# Designing a minibinder for QueH

The target is epoxyqueuosine reductase QueH from an Omnitrophica bacterium.

Target sequence: MRLLLHICCGPCALYPIKNLASSKFKEIVGYYYNPNIHPPSEYKRRKDALADAEKRIGVEVIYPPYKMEEYFKSVASKEDSPERCRFCWGLRLLRTAEFARENDFDAFTTTLLISPYQDHDLVREIGKALGREKGVEFYYEDFRKGFRESQEQAKKQDLYRQKYCGCVFSELERDVKWAGS

Starting binder: NDPPDPLADRLMAWVARQFAIFAERNRDVILGTGSGITGADVARVGPEYEALLRMRRAVQDHIALMAQLRREAAQ

Modelled complex:
């Protein structure tokens, strides 16, 4: 069976890939679709760090074109947290499900399921709904128990570790906090 | 005209900062002084500048779309 794994970031992928190696999926392909990362130099830094680590991690990754406009359209009029993040997850999972269907993958999943800080149940429900809509299985596994291990392995491997999701709106929210409010 | 939009102002300020960061990081190539431009500099700096221009366009389009959607919601 072939699994398409949406990868939100390199550090987040380490535990899921290790854990999935003993699954029913004999072929796991990464899908790096993250138009939410800005500016383009930050996107390139994160992408290149993952690309340089592919052999060490044991995953082949697909890098679709970087199209920031798809992100901005998706979050238009929903620029505030937490609602912004719901549309961001929806876009990234939608494109992953579409690619999985179009390229005859048996299922798709996401490294977003490793985060202890995001709405895990909503990510799961979005994935399940998109899987039903597109006619491809959303493979659910709760990767949260591996979050700390994944971050520790990323540090040991000197893999680039990010401080935030990467979008301009989340950066602007940090700037308000930084300005002493 | 539309009322002030602090998010639009903050977005454009953020974009300006990204261009300033780019200019500082690539000072020698941009100024064309002291060190000259190499093939490696062009291979890295040119595409990065073009990507910043595309980002500015995408942010400006987003700001216009926010204003349009706000007007439509007020109907």
């Amino acid at each position: 069976m072939r699994l398409l794994l949406h990868i939100c970031c390199g550090p987040c992928a380490l535990y899921p890939i290790k854990n999935l190696a003993s699954s029913k999926f004999k072929e796991i392909v990464g899908y790096y679709y993250n138009p939410n990362i800005h500016p383009p130099s930050e996107y390139k830094r994160r992408k290149d760090a993952l690309a340089d680590a592919e052999k060490r991690i044991g995953v082949e990754v697909i890098y679709p074109p970087y199209k920031m406009e798809e992100y901005f359209k998706s979050v238009a009029s929903k620029e505030d947290s937490p609602e912004r993040c719901r549309f961001c997850w929806g876009l990234r999972l939608l494109r992953t499900a579409e690619f999985a269907r179009e390229n005859d993958f048996d299922a798709f999943t996401t490294t977003l399921l490793i985060s202890p800080y995001q709405d895990h149940d909503l990510v799961r429900e979005i994935g399940k709904a998109l899987g039903r809509e597109k006619g491809v299985e959303f493979y659910y596994e709760d990767f949260r128990k591996g979050f700390r291990e994944s971050q520790e392995q990323a540090k040991k491997q000197d893999l680039y570790r990010q401080k935030y999701c990467g979008c301009v709106f989340s950066e602007l929210e940090r700037d308000v906090k930084w300005a002493g409010s | 005209n539309d009322p002030p939009d602090p998010l639009a102002d903050r977005l454009m300020a953020w974009v300006a900062r990204q261009f300033a960061i780019f200019a500082e990081r690539n000072r020698d190539v941009i100024l064309g002084t002291g060190s000259g431009i190499t093939g490696a500099d062009v291979a890295r700096v040119g595409p990065e500048y073009e990507a910043l221009l595309r980002m500015r366009r995408a942010v400006q389009d987003h700001i216009a779309l926010m204003a349009q959607l706000r007007r439509e919601a007020a109907q």

Every structure here, and every gain or loss in binding, is computed rather than measured.

## L11->H + E48->R

Would these mutations strengthen predicted binding? In the starting binder, our first reference, L11 on helix 1 packs against target V168, F169 and L172, while E48 on helix 2 grazes target S41.

No, predicted binding weakens sharply, and no reliable pose emerges. A polar histidine probably suits that hydrophobic patch poorly, though the charge reversal may also contribute.

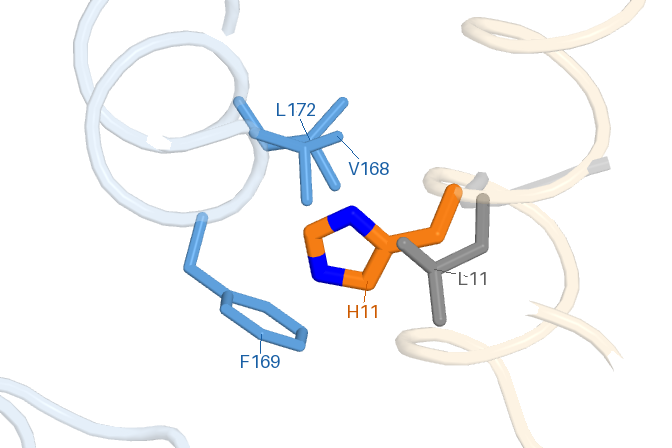
L11->H overlaid on the reference pose near target V168, F169 and L172, with the old side chain gray, the new one orange and target residues blue. These views use one predicted model apiece and draw its polar contacts as dashes; some don't hold up in repeat predictions, and the text doesn't count them.

## L52->V + V59->K

How does this pair alter recognition of the target? Both sit on helix 2, where L52 brushes target P39 and P40, and V59 rests on target F72.

Predicted recognition worsens greatly, leaving the binder without a convincing placement. Lysine may bring charge where a compact nonpolar group fits better.

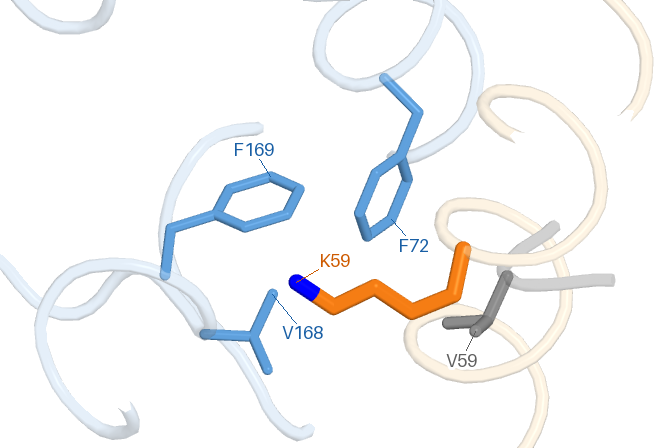
V59->K overlaid on the reference pose near target F72, V168 and F169.

## M55->F + R57->Q

True or false: these helix 2 mutations weaken predicted binding. M55 touches target P39, P40 and M68, whereas R57 has no lasting contact.

False, predicted binding strengthens, and this design becomes the reference. F55 keeps target P40 and M68, gives up P39 and reaches H38 and F72. Q57 stays unengaged, and binder W14 loses a hydrogen bond to target E171. An aromatic ring bridging two target patches plausibly explains the gain, although neither mutation is tested alone.

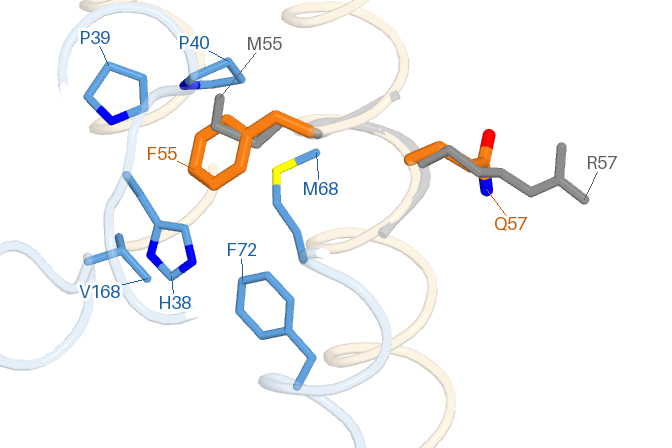
M55->F + R57->Q with target H38, P40, M68 and F72.

## L11->M + R17->V

Would the binder be expected to hold tighter with these helix 1 mutations? L11 covers target V168, F169 and L172, and R17 forms a salt bridge with target D175.

No, it is predicted to bind far more weakly. M11 retains only target F169, and V17 touches nothing consistently. Binder F55 picks up target P39, but V59 leaves target F72. Thinner packing and the missing charge may together cost too much.

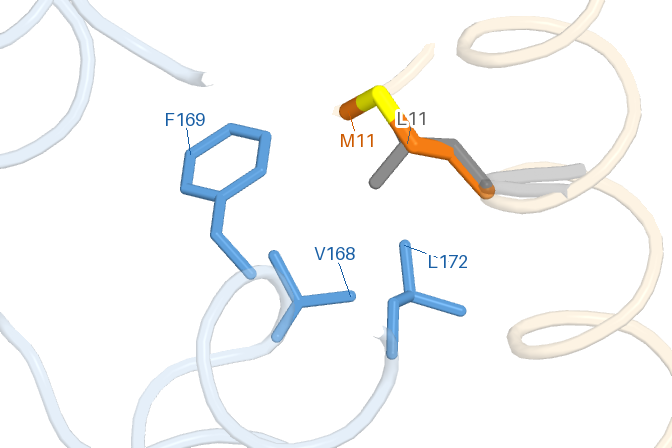
L11->M with target V168, F169 and L172.

## R17->L + E48->M

What happens to recognition when two charges become hydrophobic? R17 pairs with target D175, and E48 barely reaches target S41.

Computed recognition deteriorates badly, with no trustworthy pose. Leucine cannot pair with aspartate, which again casts suspicion on losing R17 without isolating it.

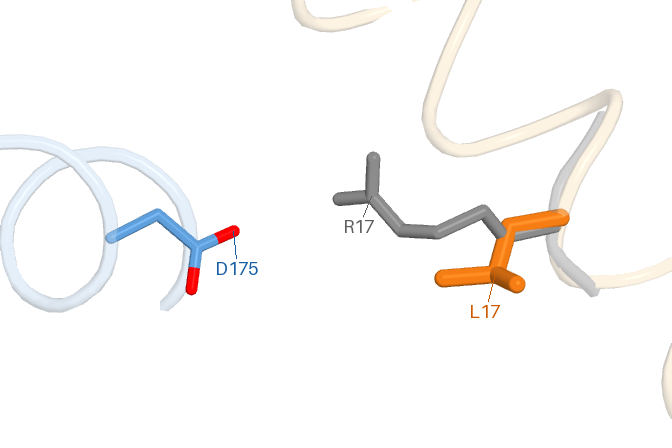
R17->L overlaid on the reference pose beside target D175.

## E48->Q + H62->D

True or false: this pair lowers predicted affinity. E48 skims target S41. H62, on helix 2, packs against target F72, A76, E79 and F169 and hydrogen-bonds to E79.

True, predicted affinity falls steeply. The binder adopts a different pose, with Q48 on target W178 and D62 on target M68 and F72. Repulsion between the new aspartate and target E79 may disfavor the original arrangement.

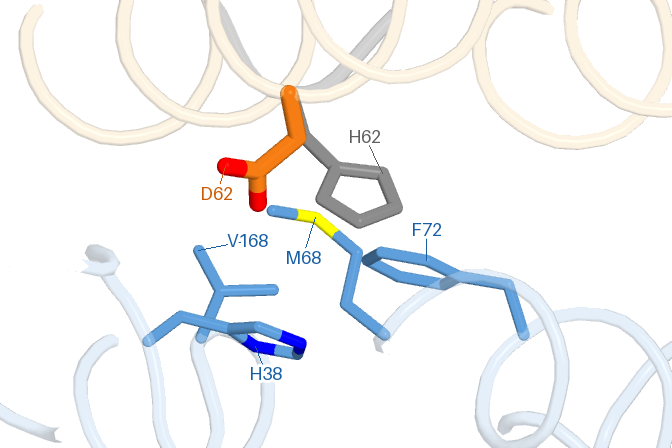
H62->D near target H38, M68, F72 and V168, with the old binder overlaid on the new pose.

## R25->Q + V59->Y

If the binder carries these mutations, does modelled binding rise? R25 on helix 1 only grazes target S41, while V59 packs against target F72.

No, modelled binding drops drastically, and the pose becomes uncertain. Tyrosine might seem a natural partner for phenylalanine, but there may be room here for only a small side chain.

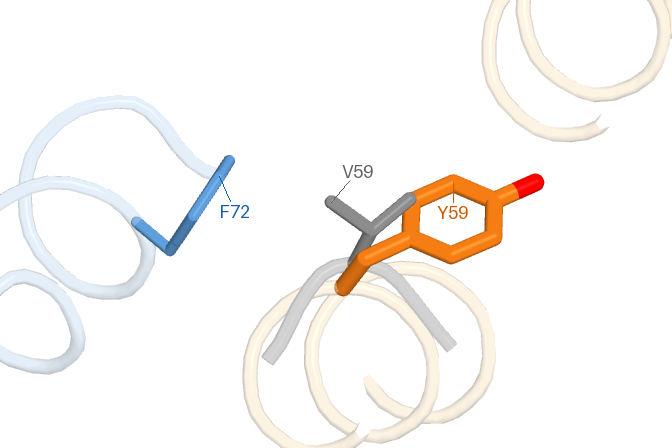
V59->Y beside target F72.

## L11->H + L52->Q

How do these polar substitutions affect recognition? L11 lies on target V168, F169 and L172, and L52 lightly touches target P39 and P40.

Recognition is predicted to be much poorer, with no dependable pose. H11 has now fared badly with two different partners, supporting the inference that this position needs a nonpolar residue.

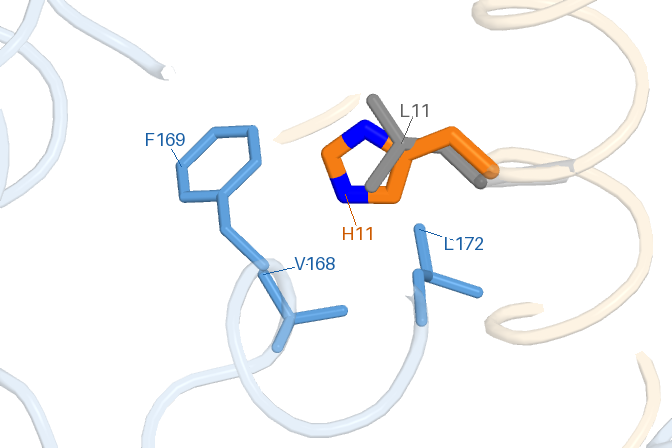
L11->H with target V168, F169 and L172.

## R54->E + F55->N

True or false: these neighboring mutations reduce computed binding. R54 hydrogen-bonds to the backbone of target Y66, packs on M68 and forms a salt bridge with E69. F55 contacts target H38, P40, M68 and F72.

True, computed binding is far weaker. E54 makes no steady contact, and N55 keeps only target P40 and M68, although binder W14 regains its hydrogen bond to target E171. Facing target E69 with another acid and removing the ring probably both hurt.

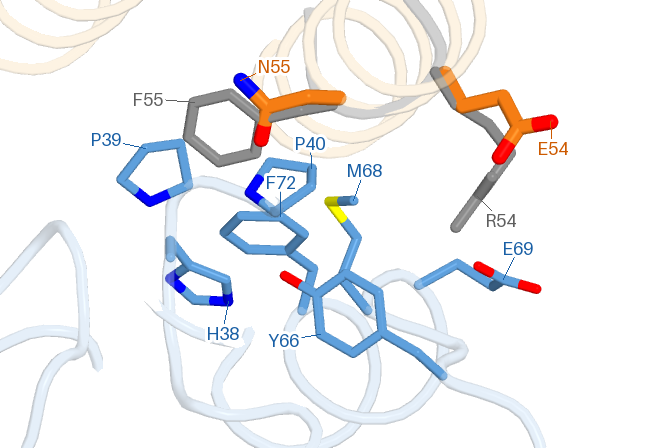
R54->E + F55->N with target H38, P40, Y66, M68, E69 and F72.

## R10->F + F55->W

Would these aromatic residues improve predicted binding? R10 on helix 1 packs against target L172 and hydrogen-bonds to its backbone. F55 sits among target H38, P40, M68 and F72.

No, predicted binding declines severely, and no clear pose is found. Tryptophan may overfill the site, or position 10 may need its long, positively charged side chain.

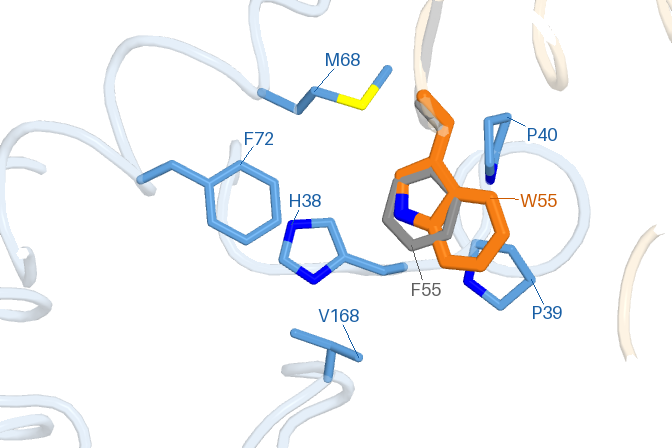
F55->W with target H38, P40, M68 and F72.

## R10->L + Q18->V

How does recognition respond to these helix 1 mutations? R10 engages target L172 through its side chain and backbone, and Q18 rests against target P39.

Modelled recognition suffers heavily, with no credible placement. Both mutations strip polar groups from what may be a partly solvated rim, and the shorter valine might miss the proline.

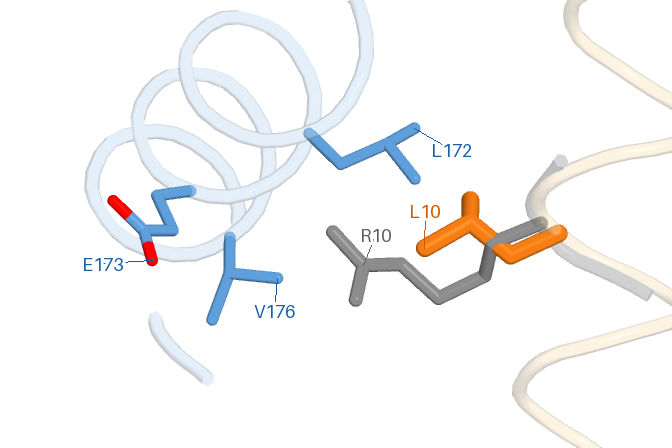
R10->L overlaid on the reference pose near target L172, E173 and V176.

## W14->M + E48->D

True or false: this pair loosens the predicted grip. W14 on helix 1 spans target H38, P39, V168, E171 and L172, while E48 just reaches target S41.

True, predicted binding weakens, though less than in the preceding round. M14 loses target H38 and P39, and D48 grazes target K44. Binder F55 gains target P39 and V168 but leaves F72. Methionine seems too slender to cover what tryptophan does.

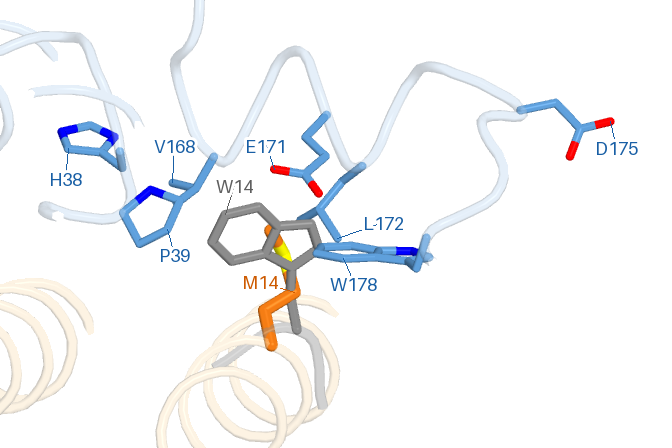
W14->M with target H38, P39, V168, E171 and L172.

## F55->G + M66->L

Is this variant expected to bind more strongly? F55 touches target H38, P40, M68 and F72, and M66, further along helix 2, leans on target E79.

No, expected binding is much weaker, and the pose is unresolved. Glycine removes a central side chain and tends to destabilize helices, making it the likelier cause.

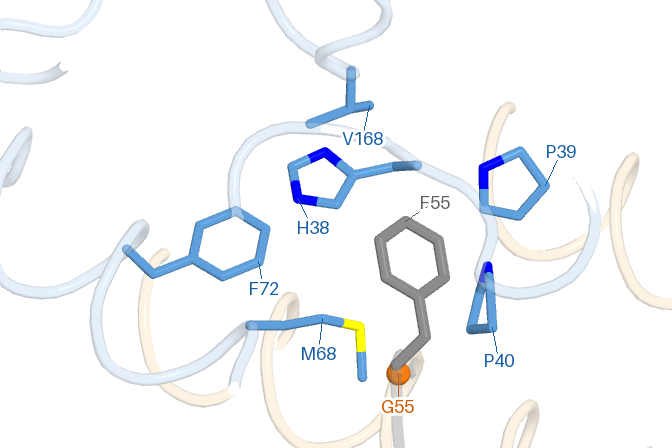
F55->G overlaid on the reference pose near target H38, P40, M68 and F72.

## A51->M + H62->I

What do these helix 2 mutations do to recognition? A51 touches target P40. H62 contacts target F72, A76 and F169 and hydrogen-bonds to E79.

Predicted recognition is essentially unchanged, so the reference stays. M51 adds target Y66, while I62 keeps only target F72 and A76. A gain may offset a loss, or position 62 may simply tolerate a neutral side chain better than an acid.

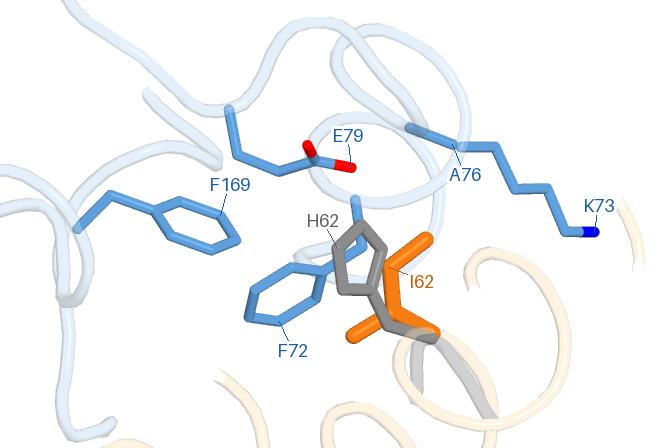
H62->I with target F72, A76, E79 and F169.

## A64->R + M66->R

True or false: these arginines on helix 2 diminish predicted binding. A64 has no persistent target contact, and M66 packs against target E79.

False, predicted binding improves, and both mutations pass into the new reference. R66 forms a salt bridge with target E79, and binder F55 adds target P39. Charge pairing is the likely benefit, although R64, still without steady contact, could help indirectly.

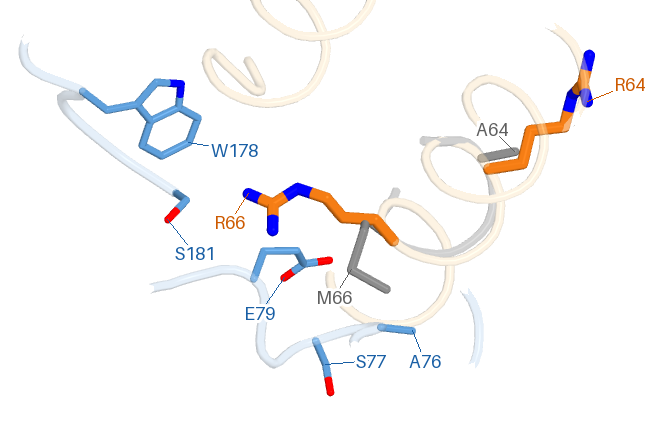
A64->R + M66->R with target A76, S77 and E79.

## V59->F + R66->Y

Would these rings raise computed affinity? V59 packs on target F72, and R66 pairs with target E79.

No, computed affinity plunges, and no pose is convincing. Tyrosine cannot keep the salt bridge, and a third larger residue faring badly at position 59 suggests tight space.

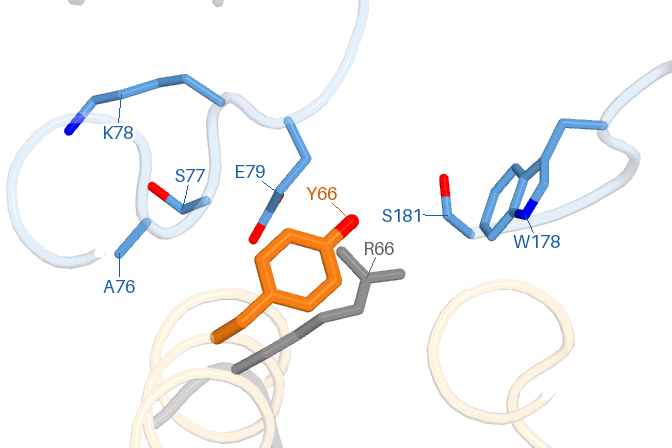
R66->Y overlaid on the reference pose near target A76, K78 and E79.

## R10->K + L11->M

How do these conservative mutations change recognition? R10 now only packs against target L172, and L11 contacts target V168, F169 and L172.

Modelled recognition barely shifts, and the reference is retained. K10 keeps target L172, M11 touches only target F169, and binder R17 loses its salt bridge with target D175. The contacts do not explain why these losses cost so little. Since M11 is tolerated here, its earlier setback may owe more to R17->V, though not simply through that bridge.

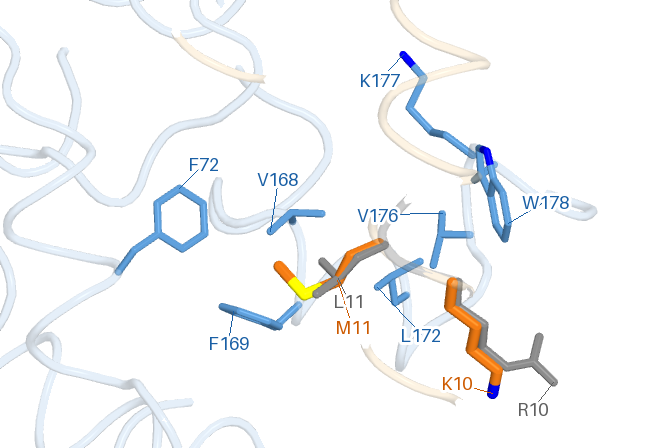
R10->K + L11->M with target V168, F169 and L172.

## What QueH wants from a binder

The best design carries M55->F + R57->Q + A64->R + M66->R. It has a confidently modelled interface and is predicted to bind far better than the starting binder.

Final binder: NDPPDPLADRLMAWVARQFAIFAERNRDVILGTGSGITGADVARVGPEYEALLRFRQAVQDHIRLRAQLRREAAQ

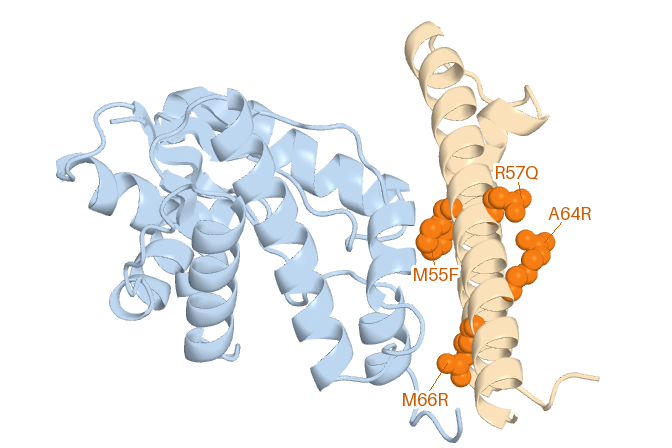
The final complex, with the target pale blue, the binder pale orange and side chains that differ from the start as orange spheres.

The predictions favor a hydrophobic center flanked by positive charge, though paired mutations leave each individual role an inference. On helix 1, they favor a nonpolar residue at 11 against target V168, F169 and L172, and the broad ring of W14 reaching H38 and P39. On helix 2, they favor phenylalanine at 55 between target H38, P40, M68 and F72, with compact V59 beside F72. Position 62 accepts histidine or, alongside M51, isoleucine.

Around that center, the favored designs place binder R17 near target D175, R54 against E69 and R66 against E79, and keep arginine or lysine at 10. The predictions argue against acids at 54 or 62, histidine at 11, hydrophobic replacements at 10 or 17, larger residues at 59, and either shrinking or enlarging the ring at 55.